Shaping an antibody Fv against a bacterial DUF86 domain-containing protein

The starting design is an antibody Fv that sits on a mostly helical surface of a bacterial DUF86 domain-containing protein. All structures and binding outcomes here are computational estimates, and none has been measured.

Target: MMPVDKERLILLIGKIDESLNILKKIMEDGESLLKDPVRMGSVKYYLIVAIEACIDICNHIVAKEHLGTPDSYSGCFDILQKFSIIDEHLAAKMTSMAKFRNLLVHLYWKVDDYRVYEILQKNLQDFKEFIKQVSSKYLINDH

Starting design: VH: QVQLQESGPGLVKPSETLSLTCSISGVSIEDYELSWIRQSPGKGLEWIGYILFSGVSDYNPSLKSRLTISVDTSKNQFSLKITSVTAADTAVYYCASSELGSSSAFKYWGQGTPVTVSS VL: EIVLTQSPATLSVSPGGRASLSCRASQSIDVFLSWYQQKPGQAPRLVIYGASRRATDISPRFSGSRSGTDFNLTISRMQSGDFAVYFCQQTMSDFYTFGQGTKLEIK

Computed backbone of the complex, before any changes:
Amino acid sequence: MMPVDKERLILLIGKIDESLNILKKIMEDGESLLKDPVRMGSVKYYLIVAIEACIDICNHIVAKEHLGTPDSYSGCFDILQKFSIIDEHLAAKMTSMAKFRNLLVHLYWKVDDYRVYEILQKNLQDFKEFIKQVSSKYLINDH
Amino acid sequence: QVQLQESGPGLVKPSETLSLTCSISGVSIEDYELSWIRQSPGKGLEWIGYILFSGVSDYNPSLKSRLTISVDTSKNQFSLKITSVTAADTAVYYCASSELGSSSAFKYWGQGTPVTVSS
Amino acid sequence: EIVLTQSPATLSVSPGGRASLSCRASQSIDVFLSWYQQKPGQAPRLVIYGASRRATDISPRFSGSRSGTDFNLTISRMQSGDFAVYFCQQTMSDFYTFGQGTKLEIK
């Protein structure tokens, strides 16, 4: 049985942080984003990258610690919560974000740019909280 | 096509629990943010709280200690419980929803169900 | 808490006329303001979201605008079905709030 690969966690956390930094810079444009399809396309891309990196972290932990088999693309967050790796509130938020990612990728014609703008302005903190809770479990170790 | 319908007792005694259910038809509730709103002459329209299919929820801070909102995806329903009710909880109660891919504005509303808190 | 203050409380307009309703937010809410129409005995109906975006099947006679924390709903060429109570609502905070309403009545 192999322990959780800390190098892989650090890499994936790095992808989330990189995406968040770019998204925060784009946020400075404010509501003008709703009239800029190029910048809106960038927002959608970096949201997808950030969400997928969270899911990859989640699946890696579930697999390496043998915590079960997710029953859906986002089901791994429920498993992390069940084993107290993340709290219940965060697990529910990440599951909902994964649902939104599926809309962006598979049902993009149903996604209103106004909704993407709402998420950009209101929900980026959820990614930071995910990094914080995962890091405190696996990356903040005394030797 | 999307239809919401509130159900539950119209009369509740003070100090007891108000319990309502909203049924959604025509669509899966997994694609929606689900809210309860009430309307009274004294307070007008008052948002109570919301829930997502994932279980994430947030509540009006003034009611938070007395509220539970829950979702049952298998029945395509979500519910509201308010404990320790008083006359101030007398209102018309609406369930409402917004599409997750659209805005957080309430596009779909139930017809509303009046609830009276009275001894 | 974000307070939304609507004015006037009641507005009288002749059929065919033009109405302008105001909603002022107590702090910045970006564009996260919606307008609802409510007729007696009915649930509210979404008219405008995102300050200026018309909801599905809403007549272009309805328009919304924003200047800072001041928001306006304008209804041109008033028809009988437009006389109702109008509410604004914000979704900037996790605690959604409504304005107290403006009654739009026939003059």

Binder residues carry H: for the heavy chain or L: for the light chain, and target residues have no prefix. Numbering is sequential along each chain.

H:Asp31 forms a salt bridge with Lys99, while H:Phe53 and H:Val56 rest against Lys99 and Ala92. CDR-H3 hydrogen-bonds to Asp112, Arg115 and Glu118. L:Phe32 lies against Tyr114, Tyr117, Glu118 and Gln121, and L:Arg53 and L:Arg66 pair with Asp112 and Glu31. Each variant is built on the working design, the best one so far, and compared with it.

1. In which direction do L: valine 31 to glutamine and L: tyrosine 49 to arginine push binding? Result: Sharply downward, by prediction. L:Val31 touches Glu31 in the working design, and the framework residue L:Tyr49 hydrogen-bonds to Asp112 and leans on Tyr114. Flexible polar side chains may fit these places poorly, but the variant has no reliable pose to examine.

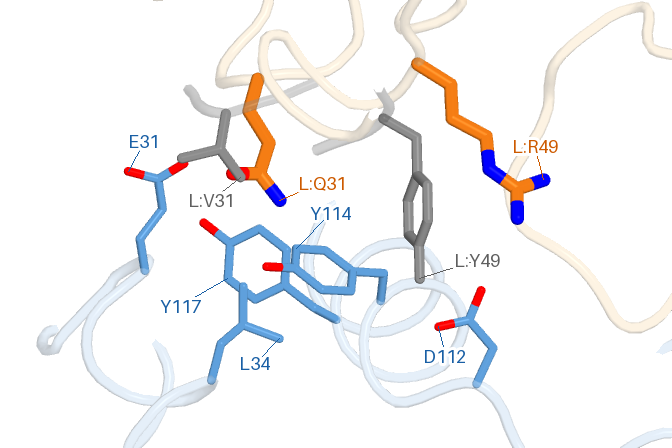
L:Val31 to glutamine and L:Tyr49 to arginine near Glu31, Asp112 and Tyr114, with old side chains gray, new ones orange and target residues blue. Here and below, any dashes link polar atoms that lie close in one sampled model; a bond that most other predictions lack is treated as absent in the text.

2. Are L: phenylalanine 32 to tyrosine and L: tyrosine 49 to proline likely to make the binder stickier? Result: No, it is predicted to be far less sticky. Proline removes the ring and hydroxyl that meet Tyr114 and Asp112, while tyrosine adds a hydroxyl to a closely surrounded ring. The model finds no dependable placement, and either swap could be responsible.

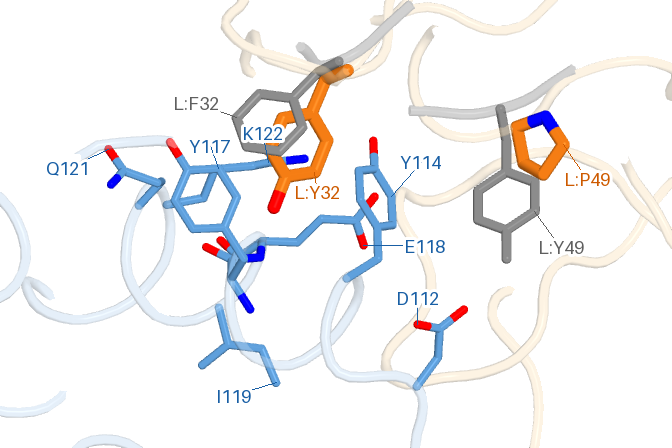
L:Phe32 to tyrosine and L:Tyr49 to proline, laid onto the earlier pose near Asp112, Tyr114 and Tyr117.

3. Does a variant with L: aspartate 30 to lysine and L: phenylalanine 32 to tryptophan at least match the working design? Result: No, its predicted binding falls far short. Lysine would relieve the like-charge pairing of L:Asp30 with Glu31, but it gives up the aspartate's hydrogen bond to Tyr117. Tryptophan may be too bulky for its site, though the pose is too uncertain to tell.

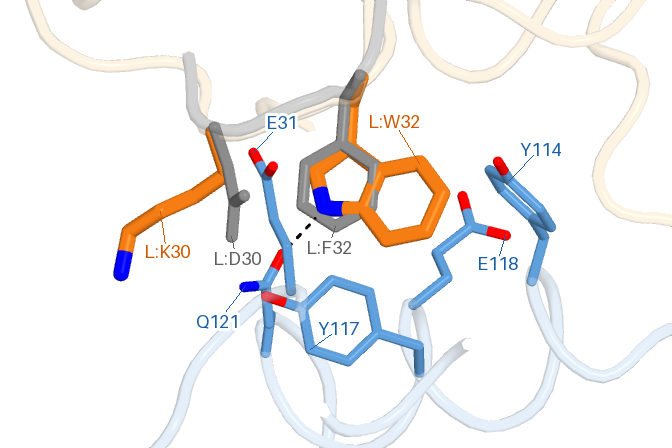
L:Asp30 to lysine and L:Phe32 to tryptophan near Glu31, Tyr114 and Tyr117.

4. Do H: valine 56 to leucine and H: glycine 101 to tyrosine make a gain, a loss or no difference? Result: A predicted gain. In CDR-H2, leucine keeps Ala92 and reaches Thr95. In CDR-H3, tyrosine preserves the backbone hydrogen bond with Asp112 and adds a ring against Lys110 and Val111. Both plausibly bury more surface, and both enter the working design.

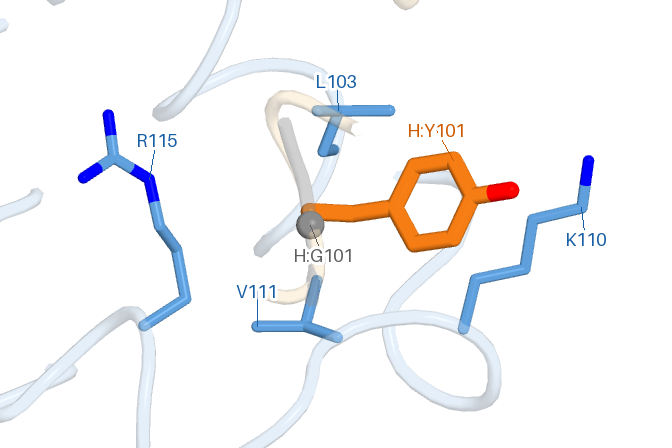
H:Gly101 to tyrosine near Leu103, Lys110 and Val111.

5. Would H: serine 104 to threonine with L: valine 31 to isoleucine bind better or worse? Result: Neither; modelled binding is about the same. Threonine retains the hydrogen bonds to Glu118 and fits more snugly against it. Isoleucine adds Tyr114 to valine's contacts with Glu31 and Tyr117. The extra contact brings no evident benefit, and the working design stays as it is.

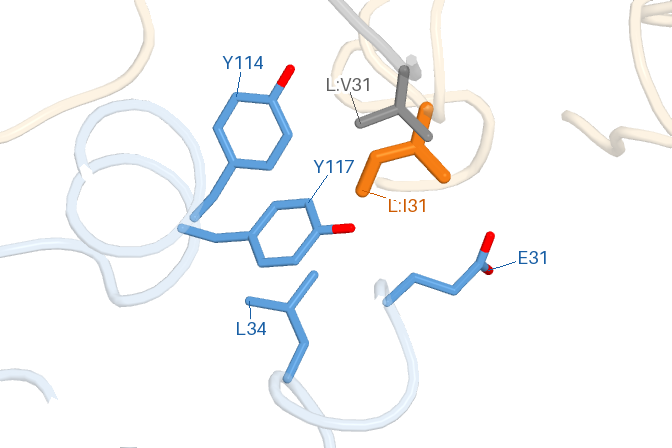
L:Val31 to isoleucine near Glu31, Tyr114 and Tyr117.

6. Which way does binding move with L: tyrosine 49 to phenylalanine and L: arginine 53 to glycine? Result: Steeply downward in the model. Phenylalanine still meets Tyr114, but glycine loses both the Asp112 salt bridge and arginine's contact with Tyr114. H:Ser103 and L:Phe32 also part from Tyr114, which suggests that the arginine helps hold this cluster together.

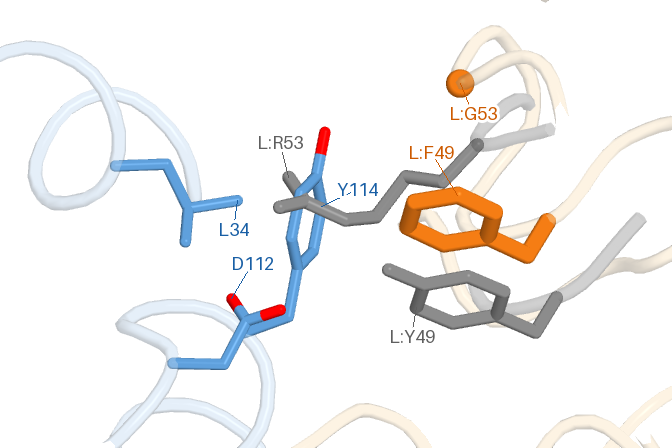
L:Tyr49 to phenylalanine and L:Arg53 to glycine near Asp112 and Tyr114.

7. Is the binder likely to be stickier with H: leucine 56 to lysine and L: threonine 91 to glycine? Result: No, it is expected to be much less sticky. Lysine leaves Ala92 and Thr95 for His89, while glycine keeps the backbone hydrogen bond to Lys122. The binder shifts, and H:Tyr101 loses Lys110, Val111 and Asp112. A charge may be ill suited to the small patch that leucine covers.

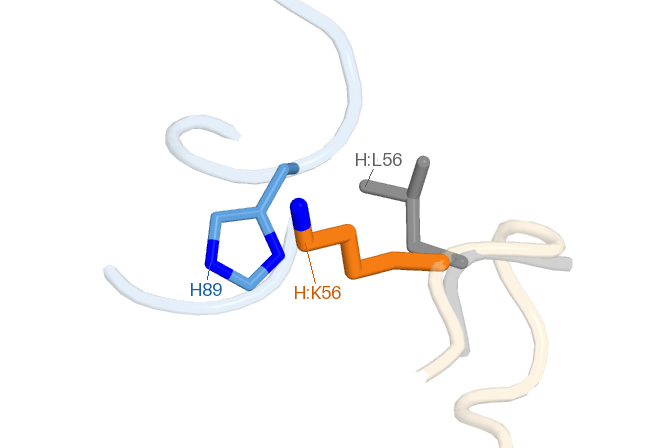
H:Leu56 to lysine near His89, with the old binder laid onto the new pose.

8. Does H: leucine 56 to alanine with L: aspartate 30 to serine clear the bar set by the working design? Result: No, it is predicted to miss by a wide margin. Alanine only grazes Ala92 and no longer reaches Thr95. Serine removes the like charge beside Glu31, but loses the hydrogen bond and most of the contact with Tyr117. Both side chains seem too short.

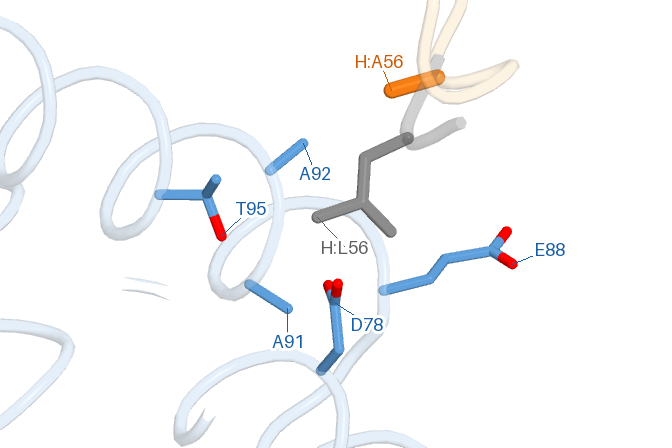
H:Leu56 to alanine near Ala92 and Thr95.

9. Is H: serine 103 to arginine with L: phenylalanine 32 to valine a gain, a loss or neutral? Result: A large predicted loss. Arginine replaces a small residue beside Tyr114, and valine removes a ring whose contacts stretch from Tyr114 to Lys122. Crowding at one site and a gap at the other are plausible, but no trustworthy pose emerges.

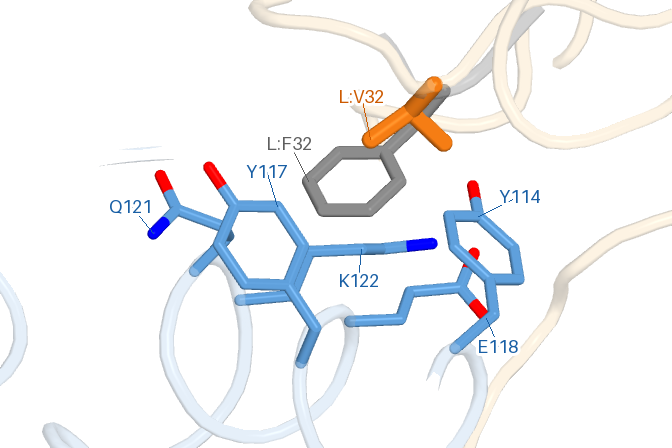
L:Phe32 to valine near Tyr114, Tyr117, Glu118, Gln121 and Lys122.

10. Would binding be better or worse with H: leucine 100 to glutamine and L: arginine 53 to phenylalanine? Result: Far worse, as computed. Glutamine keeps the backbone hydrogen bond to Arg115 and lies against that residue. Phenylalanine cannot form the Asp112 salt bridge, and in a shifted pose it lands by Ala91, Ala92 and Thr95. This again points to the arginine as an anchor.

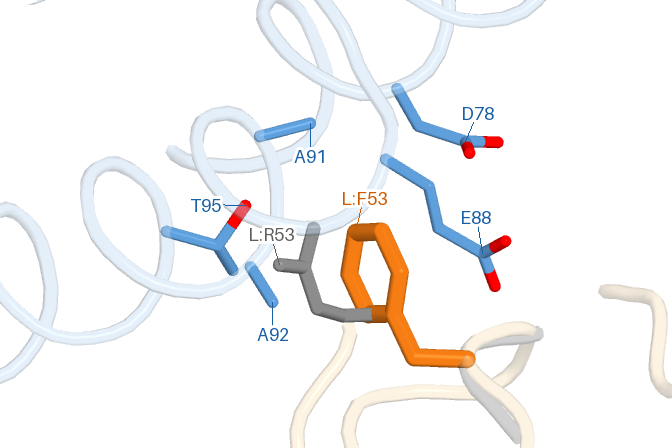
L:Arg53 to phenylalanine near Ala91, Ala92 and Thr95, with the old binder laid onto the new pose.

11. Where do H: leucine 100 to tryptophan, H: serine 103 to threonine and L: threonine 91 to methionine push binding? Result: Downward, by prediction. Tryptophan gains Lys99, Phe100 and Leu103, and the other swaps preserve their contacts. However, H:Asp31 loses its salt bridge, and H:Tyr101 loses Val111 and Asp112. The large ring may win its place by displacing its neighbours.

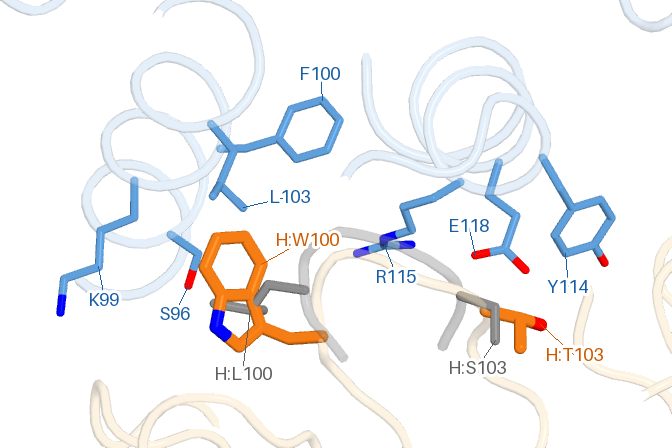
H:Leu100 to tryptophan and H:Ser103 to threonine near Lys99, Phe100, Leu103 and Tyr114.

12. Are H: leucine 52 to glutamate, H: serine 104 to threonine and L: isoleucine 29 to valine likely to add stickiness? Result: Yes, the model expects a stickier binder. Glutamate hydrogen-bonds to Ser96, which leucine only brushes, and threonine again fits against Glu118. Neither residue at L:29 makes steady contact. The new hydrogen bond may help, since threonine's earlier variant was neutral, but no swap is isolated. All three join the working design.

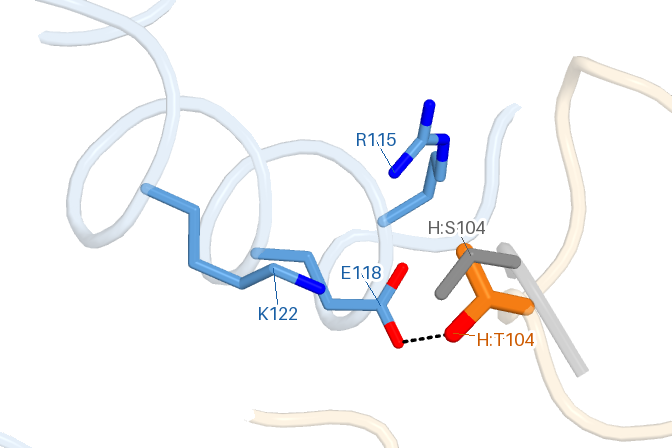
H:Ser104 to threonine near Arg115, Glu118 and Lys122.

13. Does a variant with H: glycine 55 to valine, L: valine 31 to proline and L: threonine 91 to serine hold its own against the working design? Result: No, it is computed to fall well short. Proline keeps Glu31 but loses Tyr117, and serine retains the backbone bond to Lys122. H:Val55 only skims Thr95 and Lys99. Despite new contacts elsewhere, H:Phe53 and H:Ser54 leave Thr95 and the Lys99 salt bridge breaks, perhaps because CDR-H2 needs glycine's flexibility.

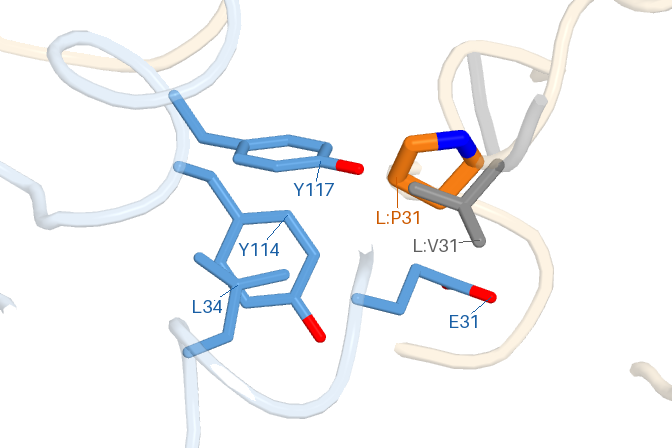
L:Val31 to proline near Glu31, Tyr114 and Tyr117.

14. Should H: glycine 55 to threonine with L: tyrosine 49 to proline be labelled gain, loss or neutral? Result: A predicted loss. Proline gives up Asp112 and Tyr114. Threonine, branched like valine, makes only glancing contact, and the same Thr95 contacts and Lys99 salt bridge disappear. A new salt bridge from H:Glu52 to Arg115 apparently does not compensate.

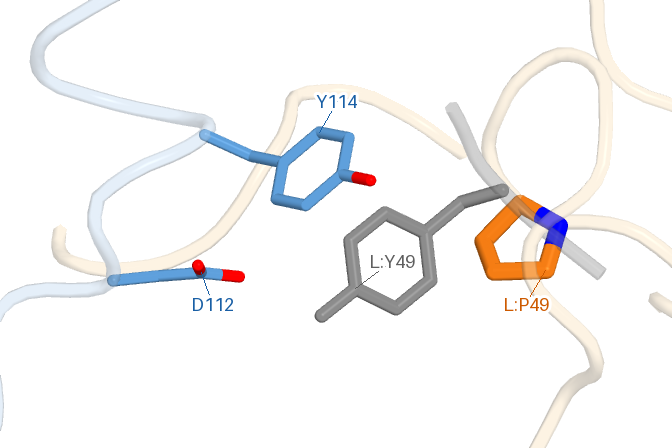
L:Tyr49 to proline near Asp112 and Tyr114.

15. Would H: serine 57 to proline with L: phenylalanine 32 to glutamate bind better or worse? Result: Much worse, according to the model. Glutamate hydrogen-bonds to Tyr114, but abandons Tyr117, Gln121 and Lys122 and sets a negative charge beside Glu118, probably a poor trade. Proline loses a faint touch on His89, and the heavy chain's Thr95 contacts and Lys99 salt bridge go too.

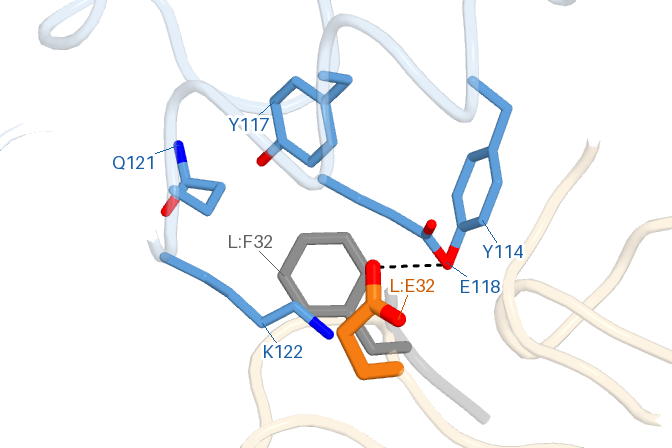
L:Phe32 to glutamate near Tyr114, Tyr117 and Glu118.

16. In which direction do H: tyrosine 101 to arginine, H: serine 103 to lysine and L: tyrosine 49 to glutamate take binding? Result: Strongly downward, as predicted computationally. Arginine keeps most of tyrosine's contacts and hydrogen-bonds to the Lys110 backbone. Lysine leaves Tyr114 for the like-charged Arg115, and glutamate makes no lasting contact. L:Phe32 also loses Tyr114, and H:Thr104 loosens from Glu118. Uncovering Tyr114 likely outweighs new light-chain bonds to Lys122.

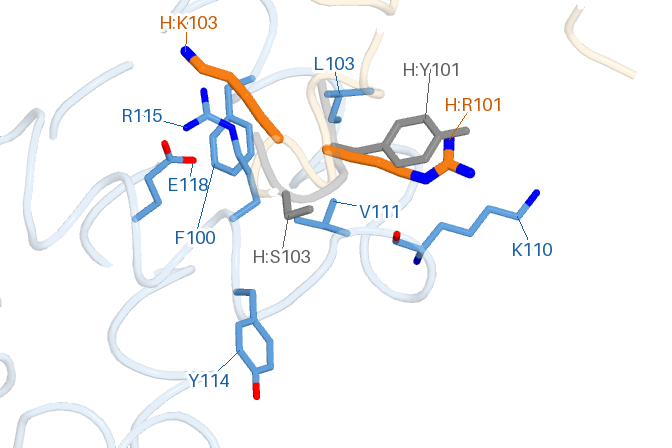
H:Tyr101 to arginine and H:Ser103 to lysine near Lys110, Tyr114 and Arg115.

17. Is the binder likely to be stickier with H: glutamate 33 to glutamine and L: valine 31 to isoleucine? Result: Yes, it is predicted to be stickier. Isoleucine again adds Tyr114. H:33 sheds a charge but has no steady target contact either way. Elsewhere, H:Ser102 gains a backbone hydrogen bond with Arg115, and H:Tyr101 loses Leu103. Isoleucine also appeared in a neutral variant, so the contacts do not settle which swap matters. Both are kept.

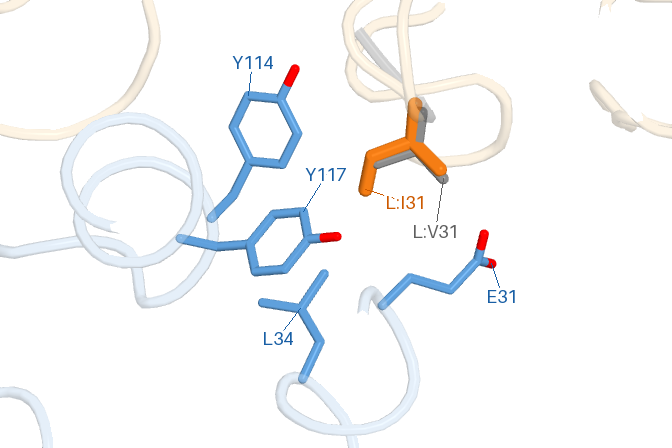
L:Val31 to isoleucine near Glu31, Tyr114 and Tyr117.

Variant 17 is the best design overall, with a confidently modelled interface and predicted binding far better than the start. It carries H:Gln33, H:Glu52, H:Leu56, H:Tyr101, H:Thr104, L:Val29 and L:Ile31.

Final design: VH: QVQLQESGPGLVKPSETLSLTCSISGVSIEDYQLSWIRQSPGKGLEWIGYIEFSGLSDYNPSLKSRLTISVDTSKNQFSLKITSVTAADTAVYYCASSELYSSTAFKYWGQGTPVTVSS VL: EIVLTQSPATLSVSPGGRASLSCRASQSVDIFLSWYQQKPGQAPRLVIYGASRRATDISPRFSGSRSGTDFNLTISRMQSGDFAVYFCQQTMSDFYTFGQGTKLEIK

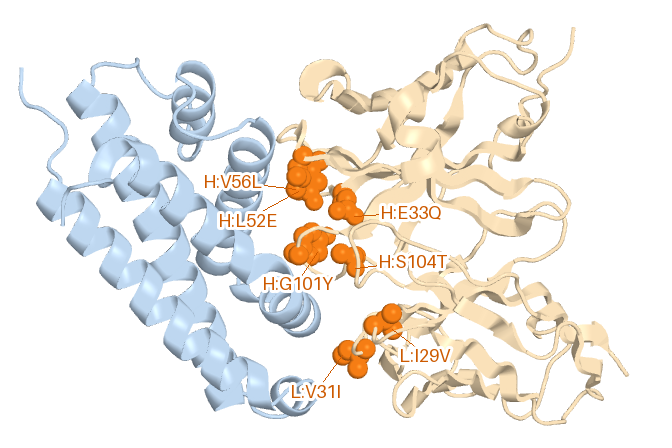
The final complex, with the target pale blue, the binder pale orange and side chains that differ from the start as orange spheres.

What does this target want from a binder? Because the swaps came in groups, single-position preferences are inferences. The predictions favor covering Tyr114 and Tyr117 with phenylalanine at L:32, tyrosine at L:49 and a branched nonpolar residue at L:31, alongside a small side chain at H:103. They favor keeping the salt bridges from L:Arg53 to Asp112, L:Arg66 to Glu31 and H:Asp31 to Lys99, and the hydrogen bond from L:Asp30 to Tyr117.

On the heavy chain, they favor leucine at H:56 against Ala92, a hydrogen-bond acceptor at H:52 for Ser96, an aromatic ring at H:101 over Lys110 and Val111, and a hydroxyl at H:104 for Glu118. CDR-H3 should keep its backbone bonds to Asp112 and Arg115.

The predictions argue against replacing L:Phe32, L:Tyr49 or L:Arg53, putting a branched residue at H:55, shortening or charging H:56, and placing like charges beside Glu118 or Arg115. New contacts appear worthwhile only when the existing anchors stay in place.